Researcher: The target is the anaerobic ribonucleoside-triphosphate reductase-activating protein from unclassified Candidatus Dependentiae.

Its sequence is: MHGYIARICTSFIDYPDHTSIAIYLSGCSLRCPHCQNKELWEKENGTLMSLDQVLQKVKEHPLADSVVFLGGEPTDQMDFLIALCKEITAKTDKTIVLYTGREYEVLPHDLLKSLSLIVCGPYRQELHVDAWPASTNQRVFKKEAGQWKS

The starting minibinder is: NEKQREYQEEFEELLDQLYELLDILIEKGPSSSFVKSFKRGIKRLEKRIKKTKDNPVYVDAFLDDLEDMIEEQFYRLAAWFR

The two are predicted to dock like this:
Amino acid sequence: MHGYIARICTSFIDYPDHTSIAIYLSGCSLRCPHCQNKELWEKENGTLMSLDQVLQKVKEHPLADSVVFLGGEPTDQMDFLIALCKEITAKTDKTIVLYTGREYEVLPHDLLKSLSLIVCGPYRQELHVDAWPASTNQRVFKKEAGQWKS
Amino acid sequence: NEKQREYQEEFEELLDQLYELLDILIEKGPSSSFVKSFKRGIKRLEKRIKKTKDNPVYVDAFLDDLEDMIEEQFYRLAAWFR
Repeated sequence: MHGYIARICTSFIDYPDHTSIAIYLSGCSLRCPHCQNKELWEKENGTLMSLDQVLQKVKEHPLADSVVFLGGEPTDQMDFLIALCKEITAKTDKTIVLYTGREYEVLPHDLLKSLSLIVCGPYRQELHVDAWPASTNQRVFKKEAGQWKS
Repeated sequence: NEKQREYQEEFEELLDQLYELLDILIEKGPSSSFVKSFKRGIKRLEKRIKKTKDNPVYVDAFLDDLEDMIEEQFYRLAAWFR
């Protein structure tokens, strides 16, 4: 199974108080008006990578405590995203964070099972704040003791 | 033992480079939320290294990862200030 990946890099800012591997998936059907990652709207601006290739990159960062999925819209590659989350959970001790422009209520159960934190909702420049998340319309869901809390 | 002490010194030298990068970020003025997140990331790395310092099987992999993280942050800083 393969997916389109634009960038893999370490991050101290995408998951506050954590050191993360940020994985940017290319491809986005949402096309938000003030998107800061317009270069990621087309899948072809990324590289086709297998599950094993991405998992190897994740394992190269033992000091990172988490993986953060970003980019265009990660859920536009849903089957790859779910499969990759399962591999990371099975083969590492890293927690998984997802940024998505979609609403929490439409996310499939198999995806939610692997996630520890989700930032839902598109970035909206008119609602921007100097905080995390970066716009006030975005909702944060965190899994505590097996229960999602907002 | 002497081998654990040598590894600890290498970790401290590399962490000092991250604190130097943090000082540059504070002085050169990206947003305060960016600086705060970066500082907290360094603090968590210190805790993770402290937890694993007595497990020498993984020390070389941890040193390699810390070096890669430092290079990535300096590269991003250089691109940011260009």

Modeller: All the structures and binding outcomes we discuss come from computation, and none is a measurement.

Researcher: What does Gly41→Arg/Ile49→Val do to the binder?

Modeller: That candidate is predicted to bind more weakly, so the starting design remains the baseline. Both positions lie on helix 2, where Gly41 grazes the target's Phe12 and Thr19, and Ile49 grazes its Leu63. The candidate has no reliable placement on the target, and the effects of the two replacements can't be separated.

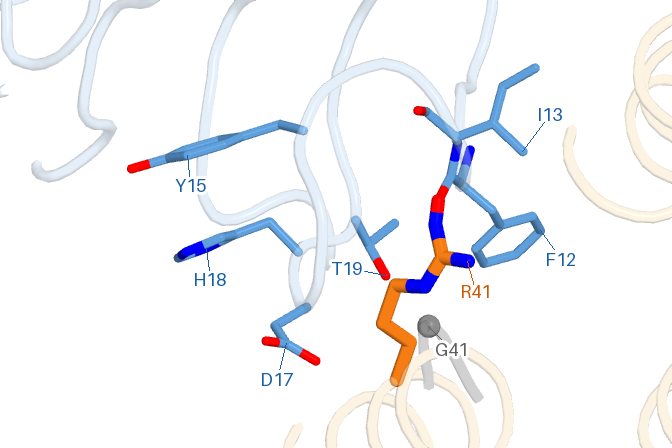
Gly41→Arg, with the old residue in gray, the new side chain in orange and target residues, including Phe12 and Thr19, in blue. Dashes in these pictures mark polar contacts in a single prediction; the text follows the consensus of the predictions, so the two can differ.

Researcher: And Asp65→Leu, on helix 3?

Modeller: It is expected to hurt and isn't kept. The binder's aspartate rests against the target's His61, Pro62 and Leu63, hydrogen bonding to His61 and the Leu63 backbone. Leucine's side chain cannot hydrogen bond, a plausible cause, although its pose is too uncertain to inspect.

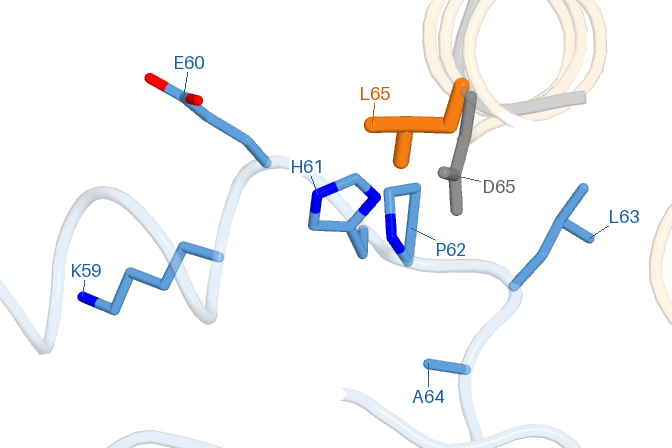
Asp65→Leu laid onto the earlier design's pose, beside target His61, Pro62 and Leu63.

Researcher: How does Arg76→Val fare?

Modeller: The modelled interaction is about the same, and the baseline stands. Arg76, on helix 3, hydrogen bonds to the backbone of target Thr10. Valine makes no lasting contact, and the binder's Met69 also leaves target Ala64, so both contacts appear dispensable.

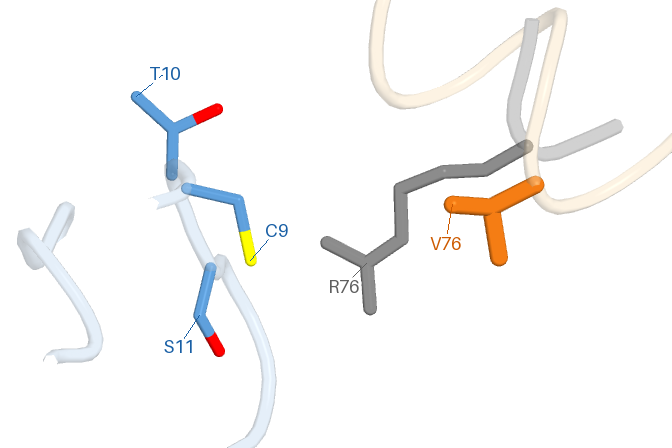
Arg76→Val with target Cys9, Thr10 and Ser11.

Researcher: What about Gly41→Arg/Arg76→Gln?

Modeller: The pair underperforms in silico and is set aside. No dependable pose shows what becomes of the contacts. Since position 76 tolerates valine, I suspect the arginine at 41, but this candidate doesn't isolate it.

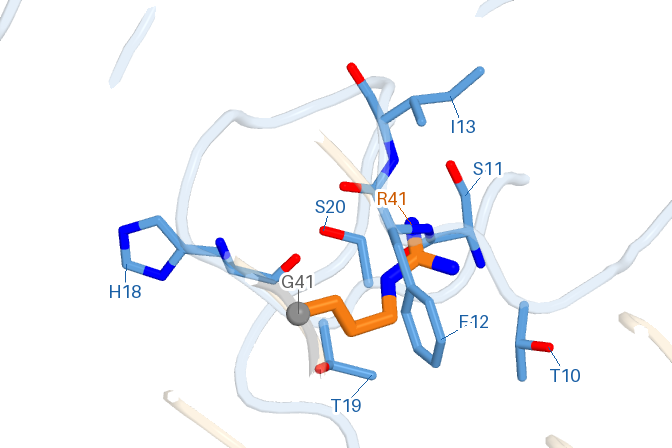
Gly41→Arg laid onto the earlier design's pose, with target Phe12, His18 and Thr19.

Researcher: What happens with Phe34→Val?

Modeller: Predicted binding hardly changes, so Phe34 stays. Both side chains reach from helix 2 to the target's Ile13, which suggests that a smaller hydrophobic group can serve here as well as a ring.

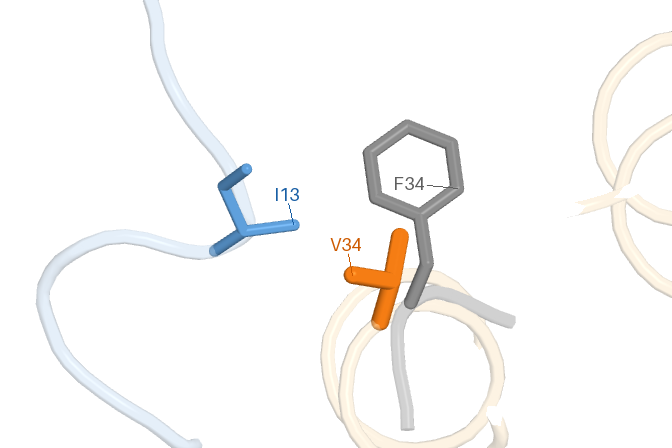
Phe34→Val beside target Ile13.

Researcher: And Phe38→Leu/Arg40→Lys?

Modeller: This is expected to be a weaker binder, and neither replacement is kept. On helix 2, Phe38 lies against the target's Phe12, while Arg40 forms a salt bridge with its Asp17. Leucine gives up the aromatic face, and lysine keeps the charge but offers fewer hydrogen-bonding options. Either could matter, and there is no trustworthy pose to consult.

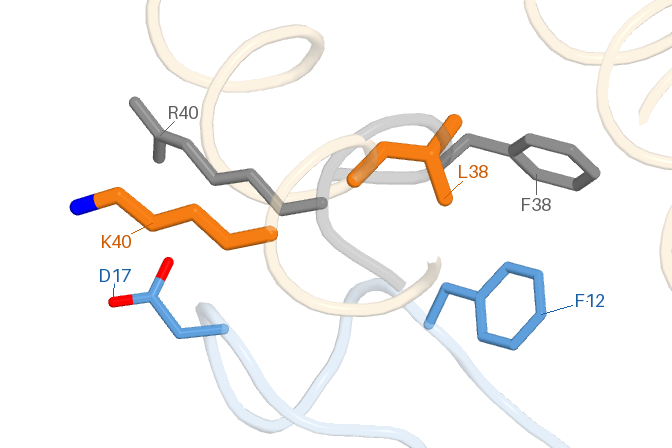
Phe38→Leu/Arg40→Lys with target Phe12 and Asp17.

Researcher: What does Ser37→Pro do?

Modeller: It performs about level in silico, leaving the baseline as it is. Ser37, on helix 2, only brushes target Phe12 and Ile13. Proline meets target Pro16, while the binder's Arg44 stops packing against target His18, so gain and loss may cancel.

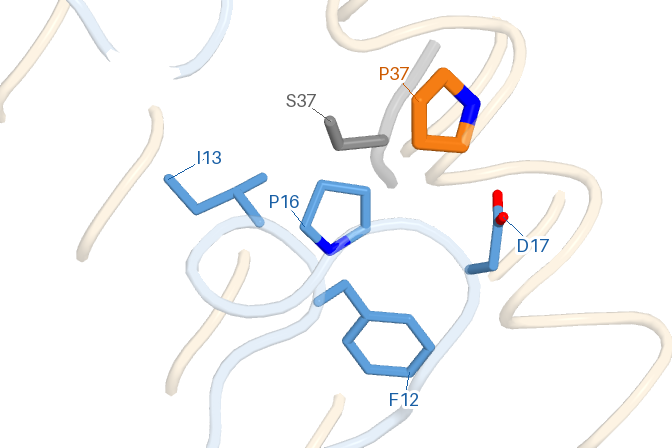
Ser37→Pro among target Phe12, Ile13, Pro16 and Asp17.

Researcher: How about Glu72→Asp?

Modeller: It is predicted to bind more tightly and becomes the baseline. Glutamate at this helix 3 position simply leans on the target's Cys9. Aspartate retains that contact and adds hydrogen bonds to the backbone and side chain of target Thr10. The charge is unchanged, so the likely advantage is geometry: one methylene less seems to put the carboxylate where this strand can bond to it.

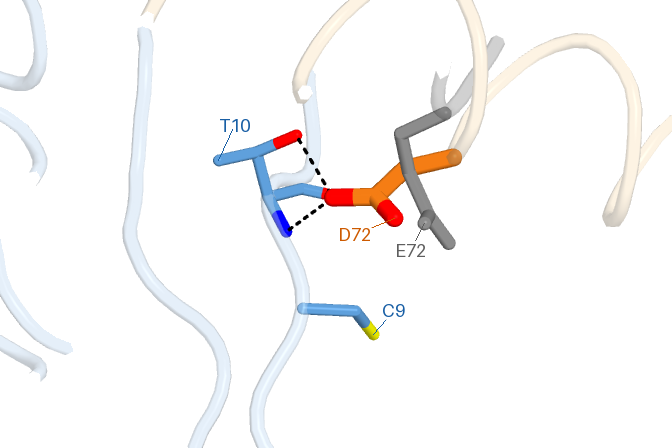
Glu72→Asp beside target Cys9 and Thr10.

Researcher: What does Gly41→Arg do by itself?

Modeller: The modelled interaction gets much weaker, so glycine stays. In this baseline its backbone hydrogen bonds to target Thr19, whereas the arginine candidate finds no convincing pose. Having no side chain may be what lets helix 2 approach the target closely.

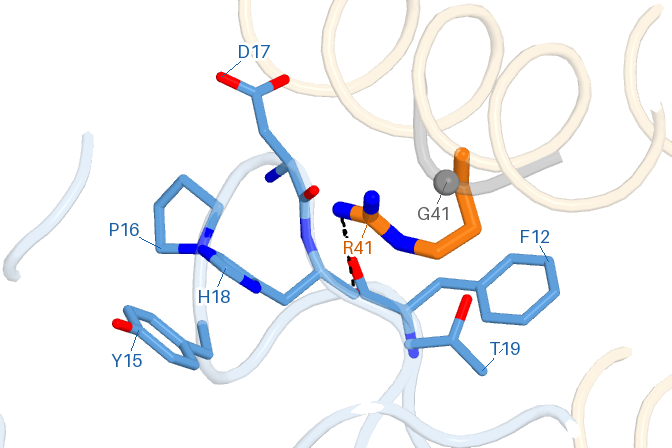
Gly41→Arg with target Phe12, Asp17, His18 and Thr19.

Researcher: And Ser33→Tyr?

Modeller: That is expected to help, and it joins Asp72 in the baseline. Serine, early in helix 2, scarcely reaches the target's Asp130, Ala131 and Trp132. Tyrosine packs against all of them and target Ile13, hydrogen bonds to the Ile13 backbone, and bonds to Asp130 through its own backbone. A large ring with a polar tip seems well suited to bridging these two loops. Elsewhere, binder Arg44 gains a bond to the backbone of target His18, and binder Ile49 loses contact with target Leu63.

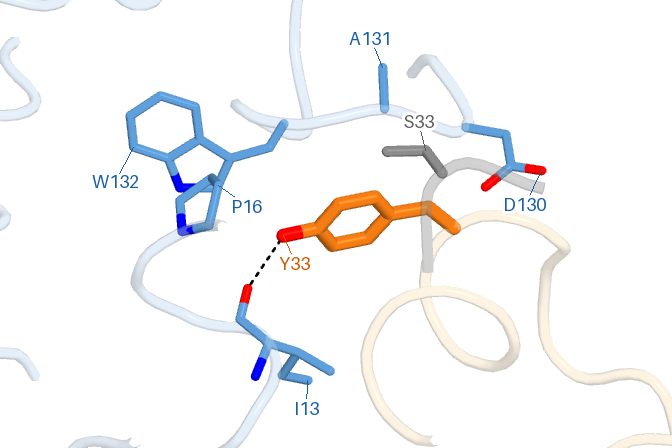
Ser33→Tyr with target Ile13, Asp130, Ala131 and Trp132.

Researcher: With Tyr33 in place, how does Gly41→Arg fare?

Modeller: It is predicted to bind far more weakly and is dropped. Where glycine just skims target Phe12, arginine presses on Phe12, Asp17 and His18 and bonds to the Asp17 backbone. Some contacts form elsewhere too, but binder Arg44 loses its hold on target His18, and binder Ser37 leaves target Ile13. I infer that the added bulk disturbs its neighbours' fit.

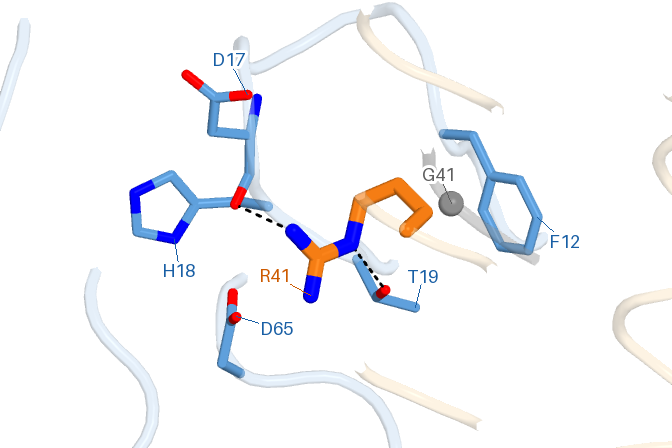
Gly41→Arg amid target Phe12, Asp17 and His18.

Researcher: What about Phe62→Tyr?

Modeller: It is expected to make little difference, so Phe62 is retained. Either ring packs from helix 3 onto the target's Pro62 and Leu63, and the added hydroxyl finds no bonding partner on the target.

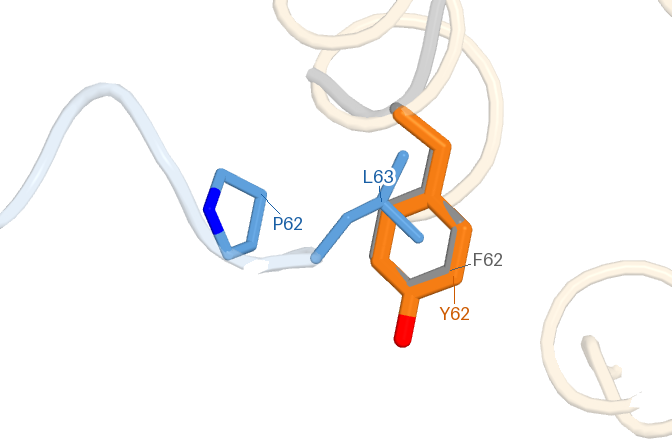
Phe62→Tyr beside target Pro62 and Leu63.

Researcher: And Tyr33→Gly/Phe62→Tyr?

Modeller: This candidate underperforms in silico, and the baseline holds. Tyr62 keeps the same packing, but Gly33 has no stable contact with either target loop. Binder Ser32 also loses its bonds to target Asp130, and binder Arg44 its bond to target His18, though new contacts appear at target Phe12 and Asp17. Because Phe62→Tyr alone is about neutral, removing Tyr33 is the probable cause.

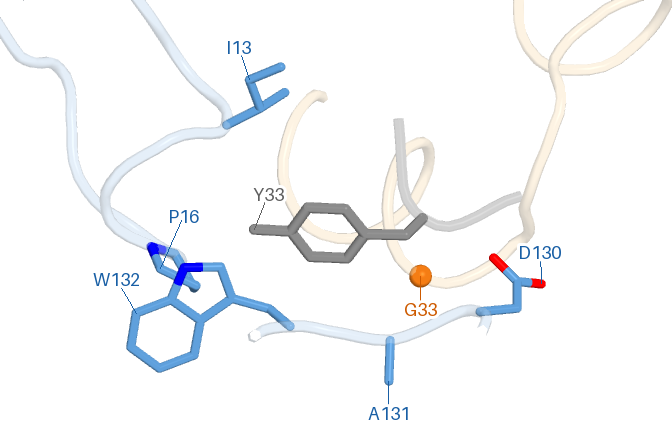
Tyr33→Gly with target Ile13, Asp130, Ala131 and Trp132.

Researcher: What comes of Asp65→Ser in the binder?

Modeller: The modelled interaction gets weaker, so aspartate stays. Serine still hydrogen bonds to target His61 and touches Pro62 and Leu63, but it lacks the packing on His61 and the bond to the Leu63 backbone. Polarity alone seems insufficient; this loop may need the reach or charge of a carboxylate.

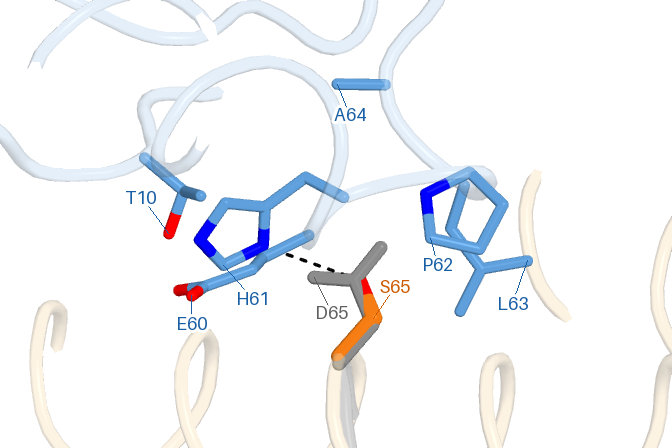
Asp65→Ser with target His61, Pro62 and Leu63.

Researcher: How does Arg48→Ala compare?

Modeller: Predicted binding is essentially unchanged, and the replacement isn't adopted. Arg48, on helix 2, bonds to the backbone of target Pro62 and lies against Leu63, while alanine only just reaches Leu63. Those contacts apparently add little, perhaps because holding a flexible arginine still has its own cost.

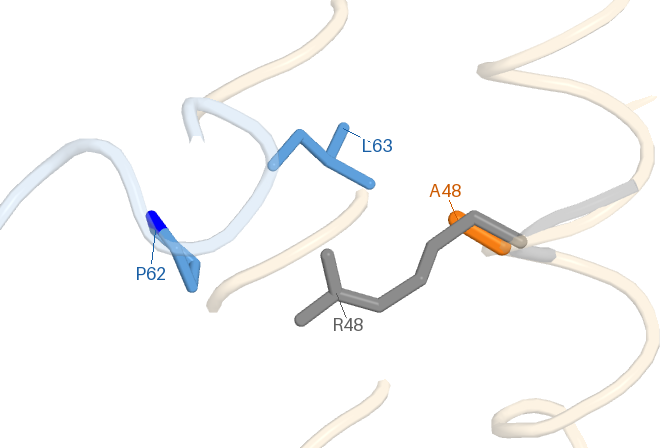
Arg48→Ala near target Pro62 and Leu63.

Researcher: What about Leu45→Thr/Met69→Ile?

Modeller: The pair outperforms the baseline in silico, and both are carried forward. On helix 2, Leu45 packs against target Phe12 and Leu63, which threonine merely brushes. On helix 3, isoleucine keeps methionine's contacts with target Thr10 and Leu63 and exchanges Thr19 for Phe12. Binder Arg44 gains a hydrogen bond to that Thr19. The branched side chains may let this largely hydrophobic patch settle more comfortably, but neither can be credited alone.

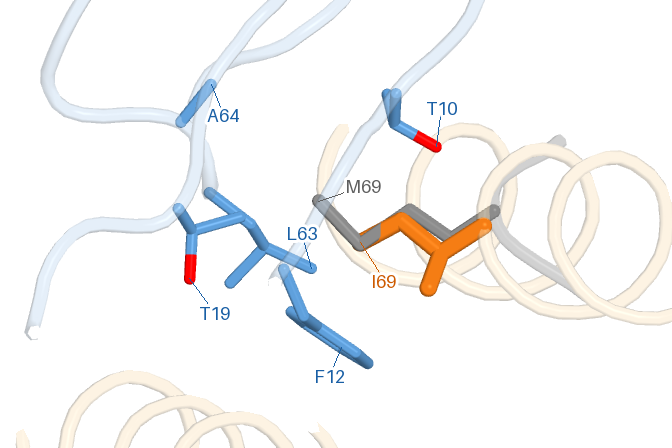
Met69→Ile with target Thr10, Phe12, Thr19 and Leu63.

Researcher: And Asp65→Tyr in the binder?

Modeller: It is expected to be a much weaker binder and is discarded. Tyrosine still bonds to target His61 and packs on His61 and Pro62, but loses both the packing and the backbone bond at Leu63. Despite some gains elsewhere, the binder's Tyr33, Asp68 and Ile69 stop packing on target Ile13, His61 and Phe12, respectively. The ring may be too large for this site and shift the wider interface.

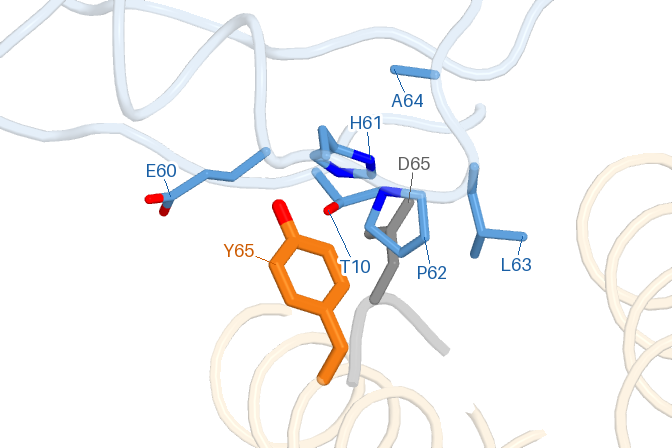
Asp65→Tyr beside target His61, Pro62 and Leu63.

Researcher: What does Gly41→Arg do alongside Thr45 and Ile69?

Modeller: It is expected to hurt badly, and Gly41 remains. Glycine lightly touches target Phe12. Arginine packs on target Phe12, Asp17 and His18, bonds to Thr19 and the Asp17 backbone, and forms a salt bridge with the target's own Asp65. Other contacts appear as well, yet the binder's Tyr33 and Ser37 both lose Ile13 on the target. The contacts alone don't explain so large a drop, though crowding would fit every candidate with this arginine.

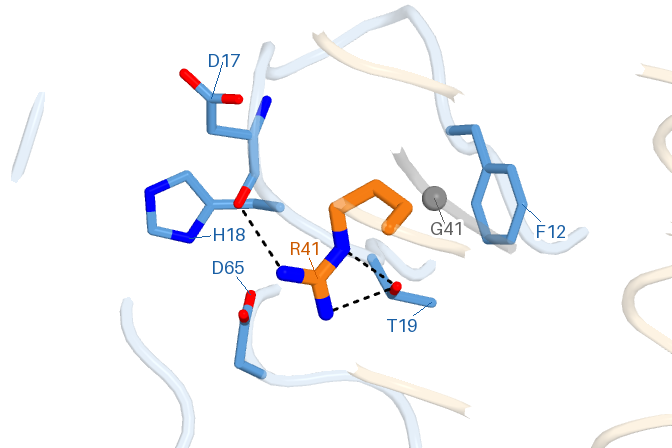
Gly41→Arg with target Phe12, Asp17, His18, Thr19 and Asp65.

Researcher: Which design comes out best overall?

Modeller: The one carrying Ser33→Tyr/Leu45→Thr/Met69→Ile/Glu72→Asp. It is predicted to bind far more tightly than the starting design, and its interface is modelled with confidence.

Its sequence is: NEKQREYQEEFEELLDQLYELLDILIEKGPSSYFVKSFKRGIKRTEKRIKKTKDNPVYVDAFLDDLEDIIEDQFYRLAAWFR

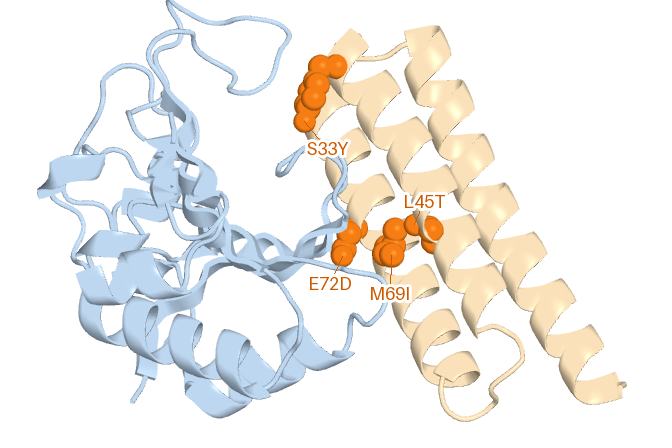
The whole final complex, with the target in pale blue, the binder in pale orange and the side chains that differ from the start as orange spheres.

Researcher: So what does this target want from a binder?

Modeller: On helix 2, the predictions favor tyrosine at 33, spanning target Ile13 and the loop from Asp130 to Trp132, and glycine at 41, close to target Phe12. On helix 3, they favor short acidic side chains: Asp65 for target His61 and the Leu63 backbone, and Asp72 for target Thr10. Around target Phe12 and Leu63, they prefer Thr45 and Ile69 as a pair. Phe38 and Arg40, facing target Phe12 and Asp17, look worth keeping, though they are only replaced together. Binder Arg44 bonds along target Asp17 to Thr19, but its importance is untested.

There is more freedom at binder positions 34, 37, 48, 62 and 76, where a single replacement at each leaves predicted binding about level. The predictions argue against stripping the ring from 33, putting leucine, serine or especially tyrosine at 65, and placing arginine at 41, however attractive its new contacts look.